Nanobody variants against a Sphingomonas HEAT repeat domain-containing protein

Target sequence: MMMARQKSIGASDLMAELQSDPEWVEQERQRREKHKASVDRLQQEMAPEKGPLMADLAEAGFHIESVWDFVNTSDSYPEAIPVLLKHLPLMTHPVLRQGIGRALAVAEAQGLAGPALLAELRREHDAETRWVFANTLTIVADRKDAEQLRAMLDDPRYEDVRERLHQALKNVS

Starting nanobody, numbered sequentially like the target: QVQLVETGGGLVQPGGSLRLSCTASGFSFIFYKMTWYRQAPGKQRELVAVIRAMNGGTNYTDSVRGRFTISRDNTKNMVYLQMNSLKPEDTAVYYCNVDNYDSWGQGTQVTVSS

Predicted complex (target, then binder):
Amino acid sequence: MMMARQKSIGASDLMAELQSDPEWVEQERQRREKHKASVDRLQQEMAPEKGPLMADLAEAGFHIESVWDFVNTSDSYPEAIPVLLKHLPLMTHPVLRQGIGRALAVAEAQGLAGPALLAELRREHDAETRWVFANTLTIVADRKDAEQLRAMLDDPRYEDVRERLHQALKNVS
Amino acid sequence: QVQLVETGGGLVQPGGSLRLSCTASGFSFIFYKMTWYRQAPGKQRELVAVIRAMNGGTNYTDSVRGRFTISRDNTKNMVYLQMNSLKPEDTAVYYCNVDNYDSWGQGTQVTVSS
């Protein structure tokens, strides 16, 4: 609509101009394609370790493509929690460790997942994975985890996650 | 430390468009659902749009479906909300947030007025 470039443009003409921005439309298409490519690459990297996890989840009744399907659902999955806890220490790929850690951040894992997440946090070296475990503890820790949380707050090794661990302790106190 | 900064709000007439941006830092951006909320004066904060982790699937509250589009840019750690066909009832402060995080930014004001 080229005549919309006249001076004296009304609000409707300005809005039509904004709605017909082909540069923005193309940028959104490119962003979507780049995002999909990034996801596909991560899924390929995880493929060697996923098999036993997916098999155990299928036996528990969950037919999913990746642990991120748990992250993305609004449904509860209490029967998956023991399977996720079994596999968390077995994973080496940081995306899978983060995915399981994030999937455990649900109310039905409270009182169950704290000890495993604390153990994995103690041996985890990747800063982003450490943050995921500490953040999940704010959801799932309970009173029995308080002593270990206090000890970690005093330990310089956990400075990078101290704010999240402090919140977890506050939530259970 | 998670930081979320919303920008792009403003005054616009009914039928107009705005694009909101949210800059995110301090977490593994691609692994988290990102959400836009809004809060009008005297009302509860309500969910507007969500973009899922990893696969990028989207969902919207009914009052904005077909008019608003959420998207993300993982190379810039940004979330966008393209708002078209704006109505006076879209007037609110808009916030982005990361799933399962308990803090909010200042938001960005959108005002749709004749």

All structures and binding effects described here are computed predictions rather than measurements.

The first variant is p.Ala53Leu in the binder's CDR2, where the alanine backbone hydrogen-bonds to target Asn72. It ranks far worse, and the starting nanobody remains the working design. No reliable placement on the target emerges, perhaps because leucine is too bulky for a backbone that approaches so closely.

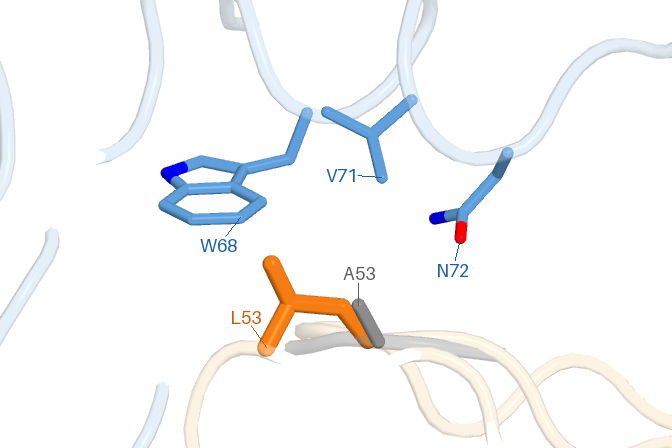
The p.Ala53Leu variant overlaid on the earlier pose near Trp68, Val71 and Asn72, with the old side chain gray, the new one orange and target residues blue. Each close-up shows one of several predicted models, with close polar atoms joined by dashes; a bond that most other predictions lack is treated as absent in the text.

Next, p.Ala53Pro+p.Asp102Arg changes the same alanine and a CDR3 aspartate that has no stable target contact. The predicted effect is strongly negative, and the binding mode becomes uncertain. Proline restricts the backbone and removes its amide hydrogen, which could disturb the bond to target Asn72, but the charge reversal may also contribute.

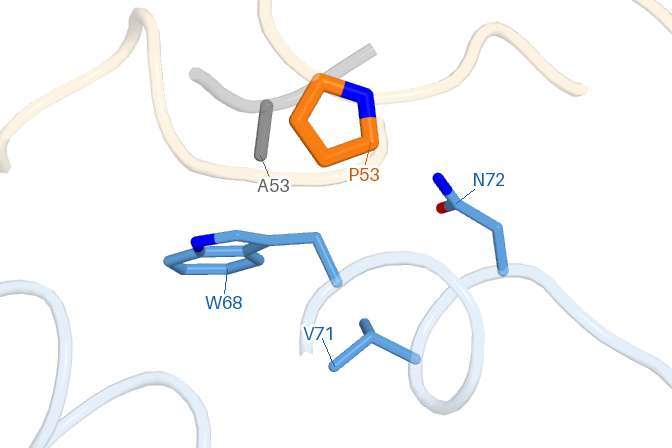
Binder p.Ala53Pro beside target Trp68, Val71 and Asn72.

In p.Met54Leu+p.Asp102Tyr, that aspartate changes along with a CDR2 methionine that rests on target Val39, Leu42 and Trp68 and bonds through its backbone to His35. The variant is far inferior by the score and cannot be placed dependably. Branched leucine may fit this hydrophobic patch less well than flexible methionine, though the tyrosine could equally be responsible.

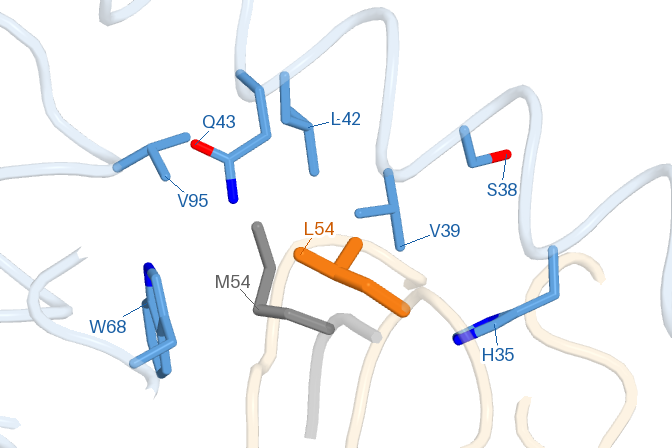
Binder p.Met54Leu overlaid on the earlier pose near target His35, Val39, Leu42 and Trp68.

The mutation p.Arg52Lys replaces a CDR2 arginine lying against target Asn72. It is expected to enhance affinity greatly and becomes the working design. Lysine keeps that contact while the binder shifts: Tyr32 gains a hydrogen bond to target Glu128, Lys33 one to the target Val71 backbone, and Asp73 a salt bridge to target Arg32. Some contacts with target Trp24 and His35 are lost. The slimmer side chain may let the loops settle more favorably.

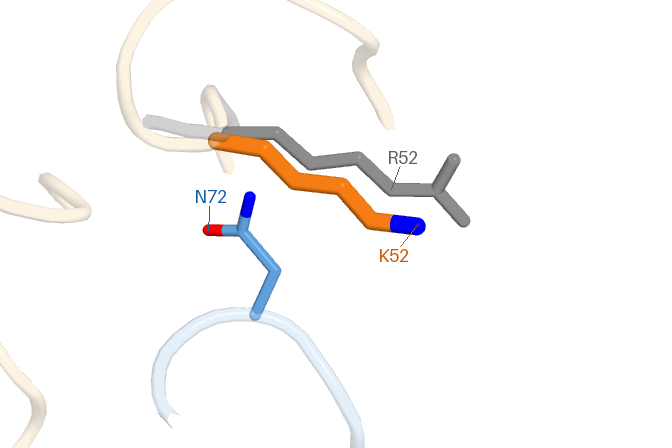
Binder p.Arg52Lys at target Asn72, with the old binder overlaid on the new pose.

With p.Lys33Asn, the CDR1 lysine that now bonds to the target Val71 backbone is replaced. This is predicted to be severely damaging, leaving no trustworthy model of the complex. Asparagine is uncharged and may be too short to reach the target.

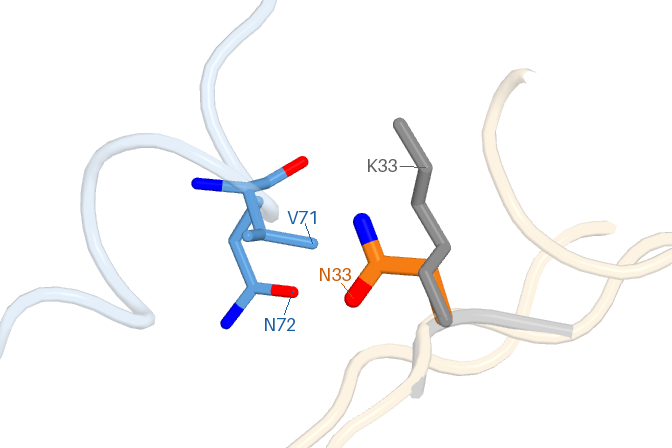
Binder p.Lys33Asn overlaid on the earlier pose near target Val71 and Asn72.

The pair p.Ser28Val+p.Tyr101Phe alters a CDR1 serine that bonds to target Glu128 through both backbone and side chain, and a CDR3 tyrosine lying on target Trp131 and Asn135. It ranks much worse, with no clear binding mode. Each mutation removes a hydroxyl, and either loss could matter.

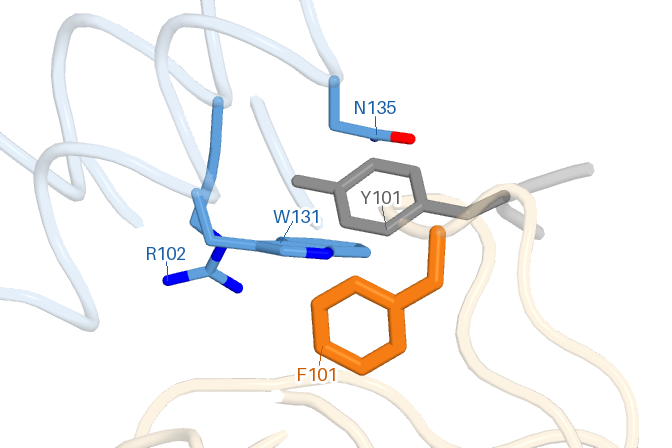
Binder p.Tyr101Phe overlaid on the earlier pose near target Arg102, Trp131 and Asn135.

In CDR1, p.Phe27Asn replaces a ring that leans on target Glu128. It is expected to reduce affinity sharply. Asparagine hydrogen-bonds to Glu128, but the binder moves, and Ser28 gives up that glutamate for target Trp68 and Gln98. The ring probably helps hold the loop in register.

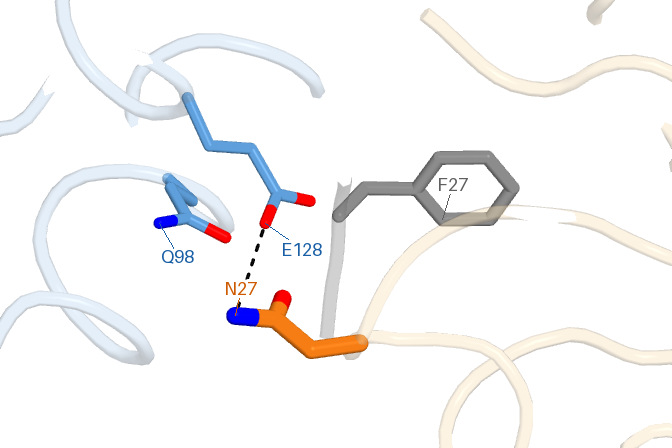
Binder p.Phe27Asn beside target Gln98 and Glu128.

The variant p.Phe31Leu+p.Asn55Ser changes a CDR1 phenylalanine that contacts target Leu42, Trp68 and Val95, with a backbone bond to Arg102, and a CDR2 asparagine with no lasting contact. It is superior by the score and becomes the working design. Leucine keeps all but the Leu42 contact, while serine grazes target His35 and Asn72. As the binder shifts, Ile30 gains target His35 and Ser38, and the bond from Lys33 and salt bridge from Asp73 disappear. Smaller side chains may seat the loops better, but neither mutation can be credited alone.

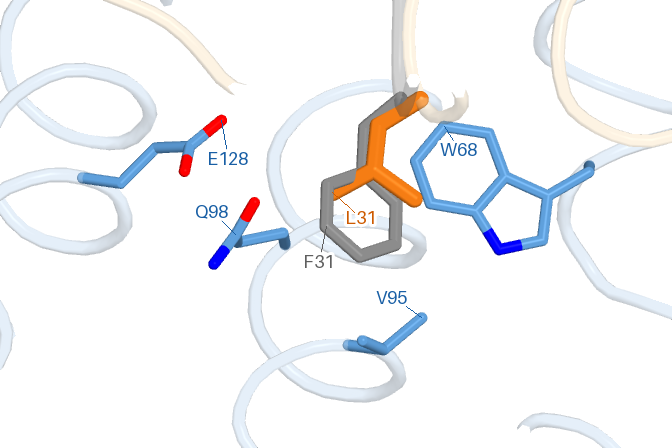
Binder p.Phe31Leu near target Trp68, Val95, Gln98 and Glu128, with the old binder overlaid on the new pose.

In p.Tyr32His+p.Ala53Thr, the outgoing tyrosine lies against target Arg102, and the alanine touches target Trp68 and bonds to Asn72. The pair is predicted to be tolerated, with no clear gain, and is not kept. Histidine hydrogen-bonds to target Arg102 and Glu128, and threonine adds a side-chain bond to Asn72 in a shifted pose. These bonds may only repay the cost of shedding water.

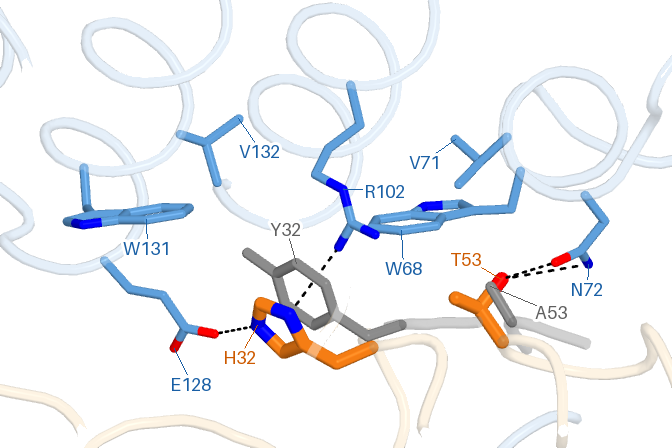
Binder p.Tyr32His+p.Ala53Thr among target Trp68, Asn72, Arg102 and Glu128.

The mutation p.Gly57Ala adds a methyl group at a CDR2 position with no regular target contact. The rank is essentially unchanged, as is the working design. Alanine also stays clear of the target, which likely explains the indifference.

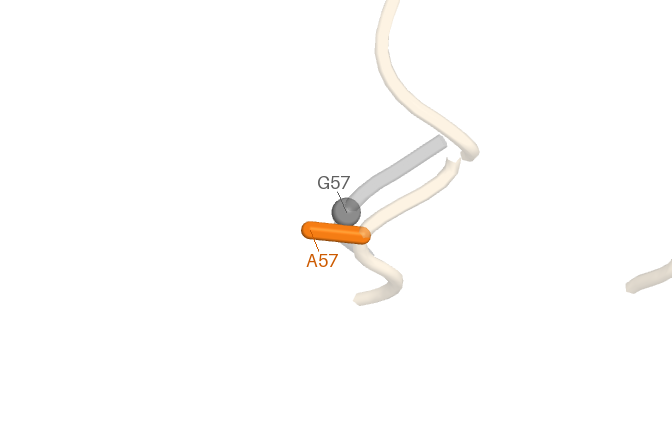
Binder p.Gly57Ala, with no target residue close enough to draw.

Next, p.Leu31Asp+p.Lys52Arg replaces the leucine on target Trp68 and Val95 and the lysine on target Asn72. The predicted effect is heavily negative. The binder docks differently, with aspartate off the target and arginine against target Met15, Gln19 and Trp24, close to the like-charged Arg32. A carboxylate probably suits the leucine's hydrophobic site poorly, but the pair also undoes the favorable change at 52.

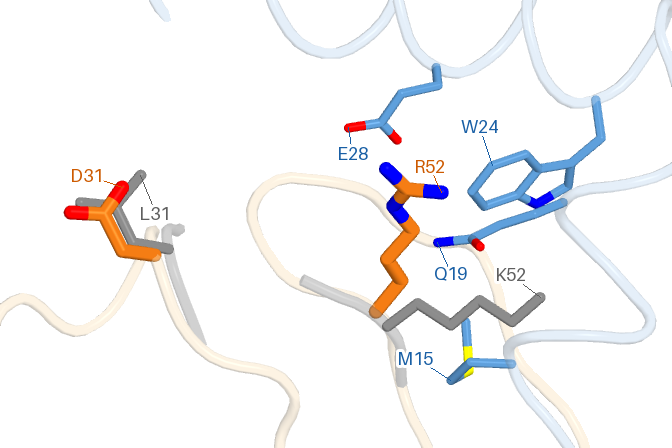
Binder p.Leu31Asp+p.Lys52Arg with target Met15, Gln19, Trp24 and Glu28, the old binder overlaid on the new pose.

The combination p.Ser28Phe+p.Tyr101Ile changes the serine bonded to target Glu128 and the tyrosine now resting on target Trp131 and Arg164. It ranks far worse. Phenylalanine touches Glu128 without hydrogen bonding, isoleucine only brushes Trp131, and the shifted binder loses the salt bridge from Asp99 to target Arg102. Both the lost bonds and the lost tyrosine packing are plausible causes.

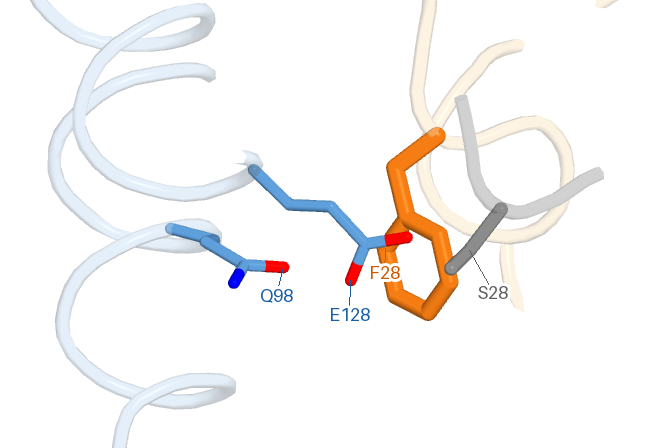
Binder p.Ser28Phe beside target Gln98 and Glu128.

Within CDR1, p.Phe29Val+p.Leu31Gln replaces a phenylalanine with no persistent target contact and the leucine on target Trp68 and Val95. The pair is predicted to be advantageous and becomes the working design. Valine stays off the target. Glutamine hydrogen-bonds to target Gln98 and Glu128 through its side chain, and to Trp68 and Arg102 through its backbone. Binder Tyr32 gains packing on target Glu128 and Val132, and Thr58 bonds to target Asp13. A neutral amide seems to suit the site's polar rim, although valine may help by reshaping the loop.

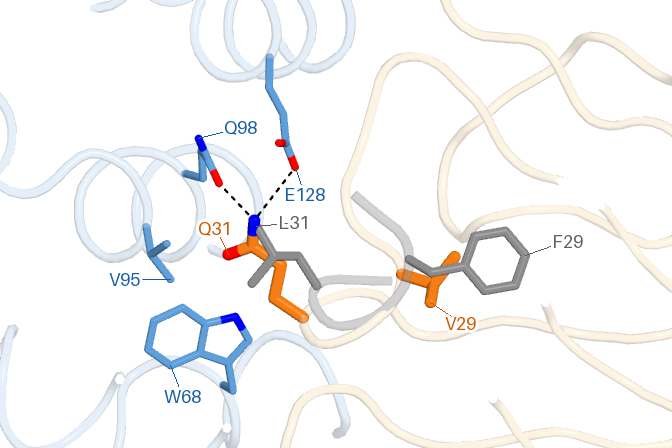
Binder p.Phe29Val+p.Leu31Gln near target Trp68, Val95, Gln98 and Glu128.

In p.Lys33Val+p.Gly56Leu, the lysine only skims target Val71, Asn72 and Arg102, and the CDR2 glycine skims target His35. A large reduction in affinity is expected, and the complex cannot be modelled reliably. Such light contacts do not explain the result; altered loop shape might.

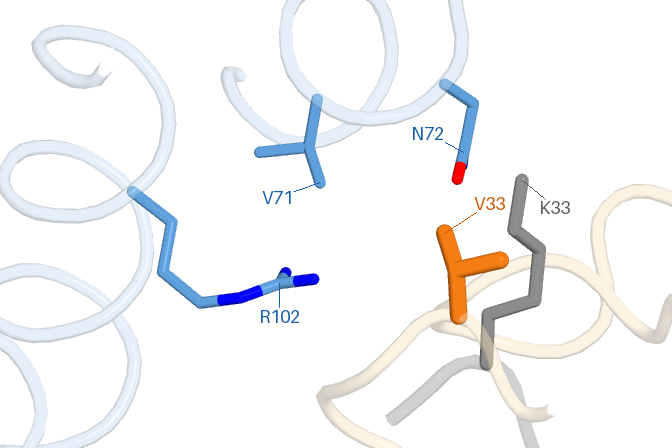
Binder p.Lys33Val beside target Val71, Asn72 and Arg102.

The variant p.Gln31Met+p.Lys52Thr replaces the glutamine bonded to target Gln98 and Glu128 and the lysine against target Asn72. It is greatly inferior by the score, with no convincing placement. Methionine cannot reproduce the amide's bonds, but hydrophobic residues have served at 31 before, so the shortened side chain at 52 is also suspect.

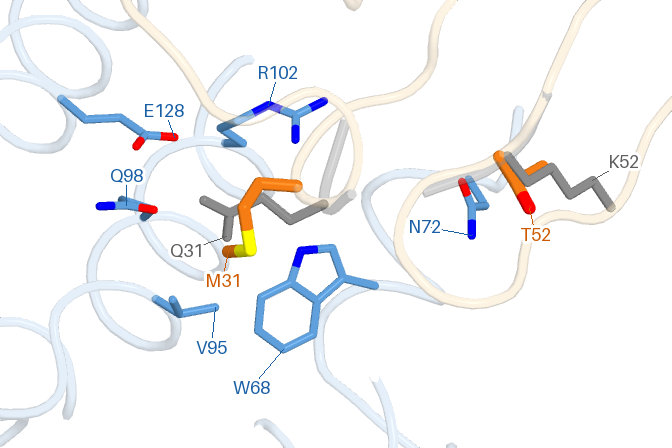
Binder p.Gln31Met+p.Lys52Thr overlaid on the earlier pose near target Trp68, Asn72, Gln98 and Glu128.

With p.Ser28Thr, the serine being replaced now bonds to target Glu128 only through its backbone. The predicted effect is neutral, and the mutation is not kept. Threonine retains that bond and adds one from its hydroxyl, while binder Gln31 stops packing against target Gln98. The gain and loss may cancel.

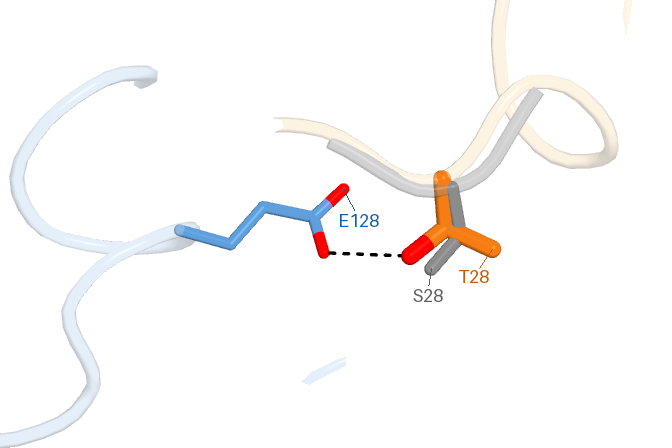
Binder p.Ser28Thr beside target Glu128.

The best design overall carries p.Phe29Val+p.Phe31Gln+p.Arg52Lys+p.Asn55Ser and ranks far better than the start, with a confidently predicted interface.

Final sequence: QVQLVETGGGLVQPGGSLRLSCTASGFSVIQYKMTWYRQAPGKQRELVAVIKAMSGGTNYTDSVRGRFTISRDNTKNMVYLQMNSLKPEDTAVYYCNVDNYDSWGQGTQVTVSS

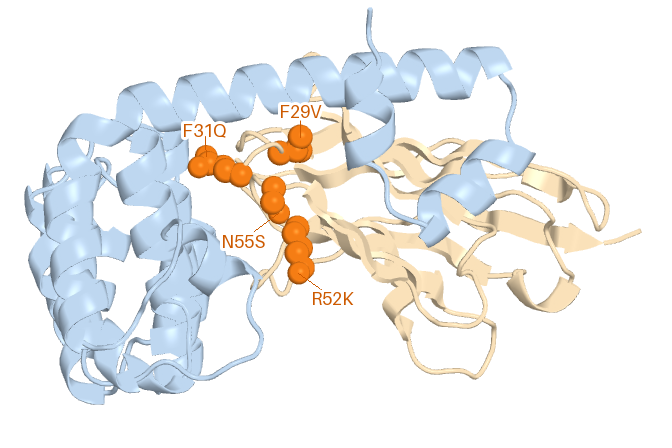
The whole final complex, with the target pale blue, the binder pale orange and side chains that differ from the start as orange spheres.

For this target, the predictions favor a CDR1 gathered around target Glu128: a ring at binder position 27, serine or threonine at 28, glutamine at 31 (best tested alongside Val29), and tyrosine or histidine at 32. Binder Ile30 and Met54 supply hydrophobic cover around target Leu42. Near target Asn72, lysine is preferred to arginine at 52, with a small residue such as alanine or threonine at 53. Binder Tyr101 covers target Trp131, Asp102 pairs with target Arg164, and the framework lies along target Asp13, Gln19, Trp24 and Arg31, though these contacts are not tested in isolation.

The predictions most clearly disfavor leucine at binder position 53 and asparagine at 27 or 33. On the weaker evidence of paired mutations, they also argue against proline at 53, hydrophobic residues at 28, aspartate at 31, and replacing Met54, Gly56, Tyr101 or Asp102. An added hydrogen bond does not by itself ensure better predicted affinity, especially when it displaces neighboring contacts.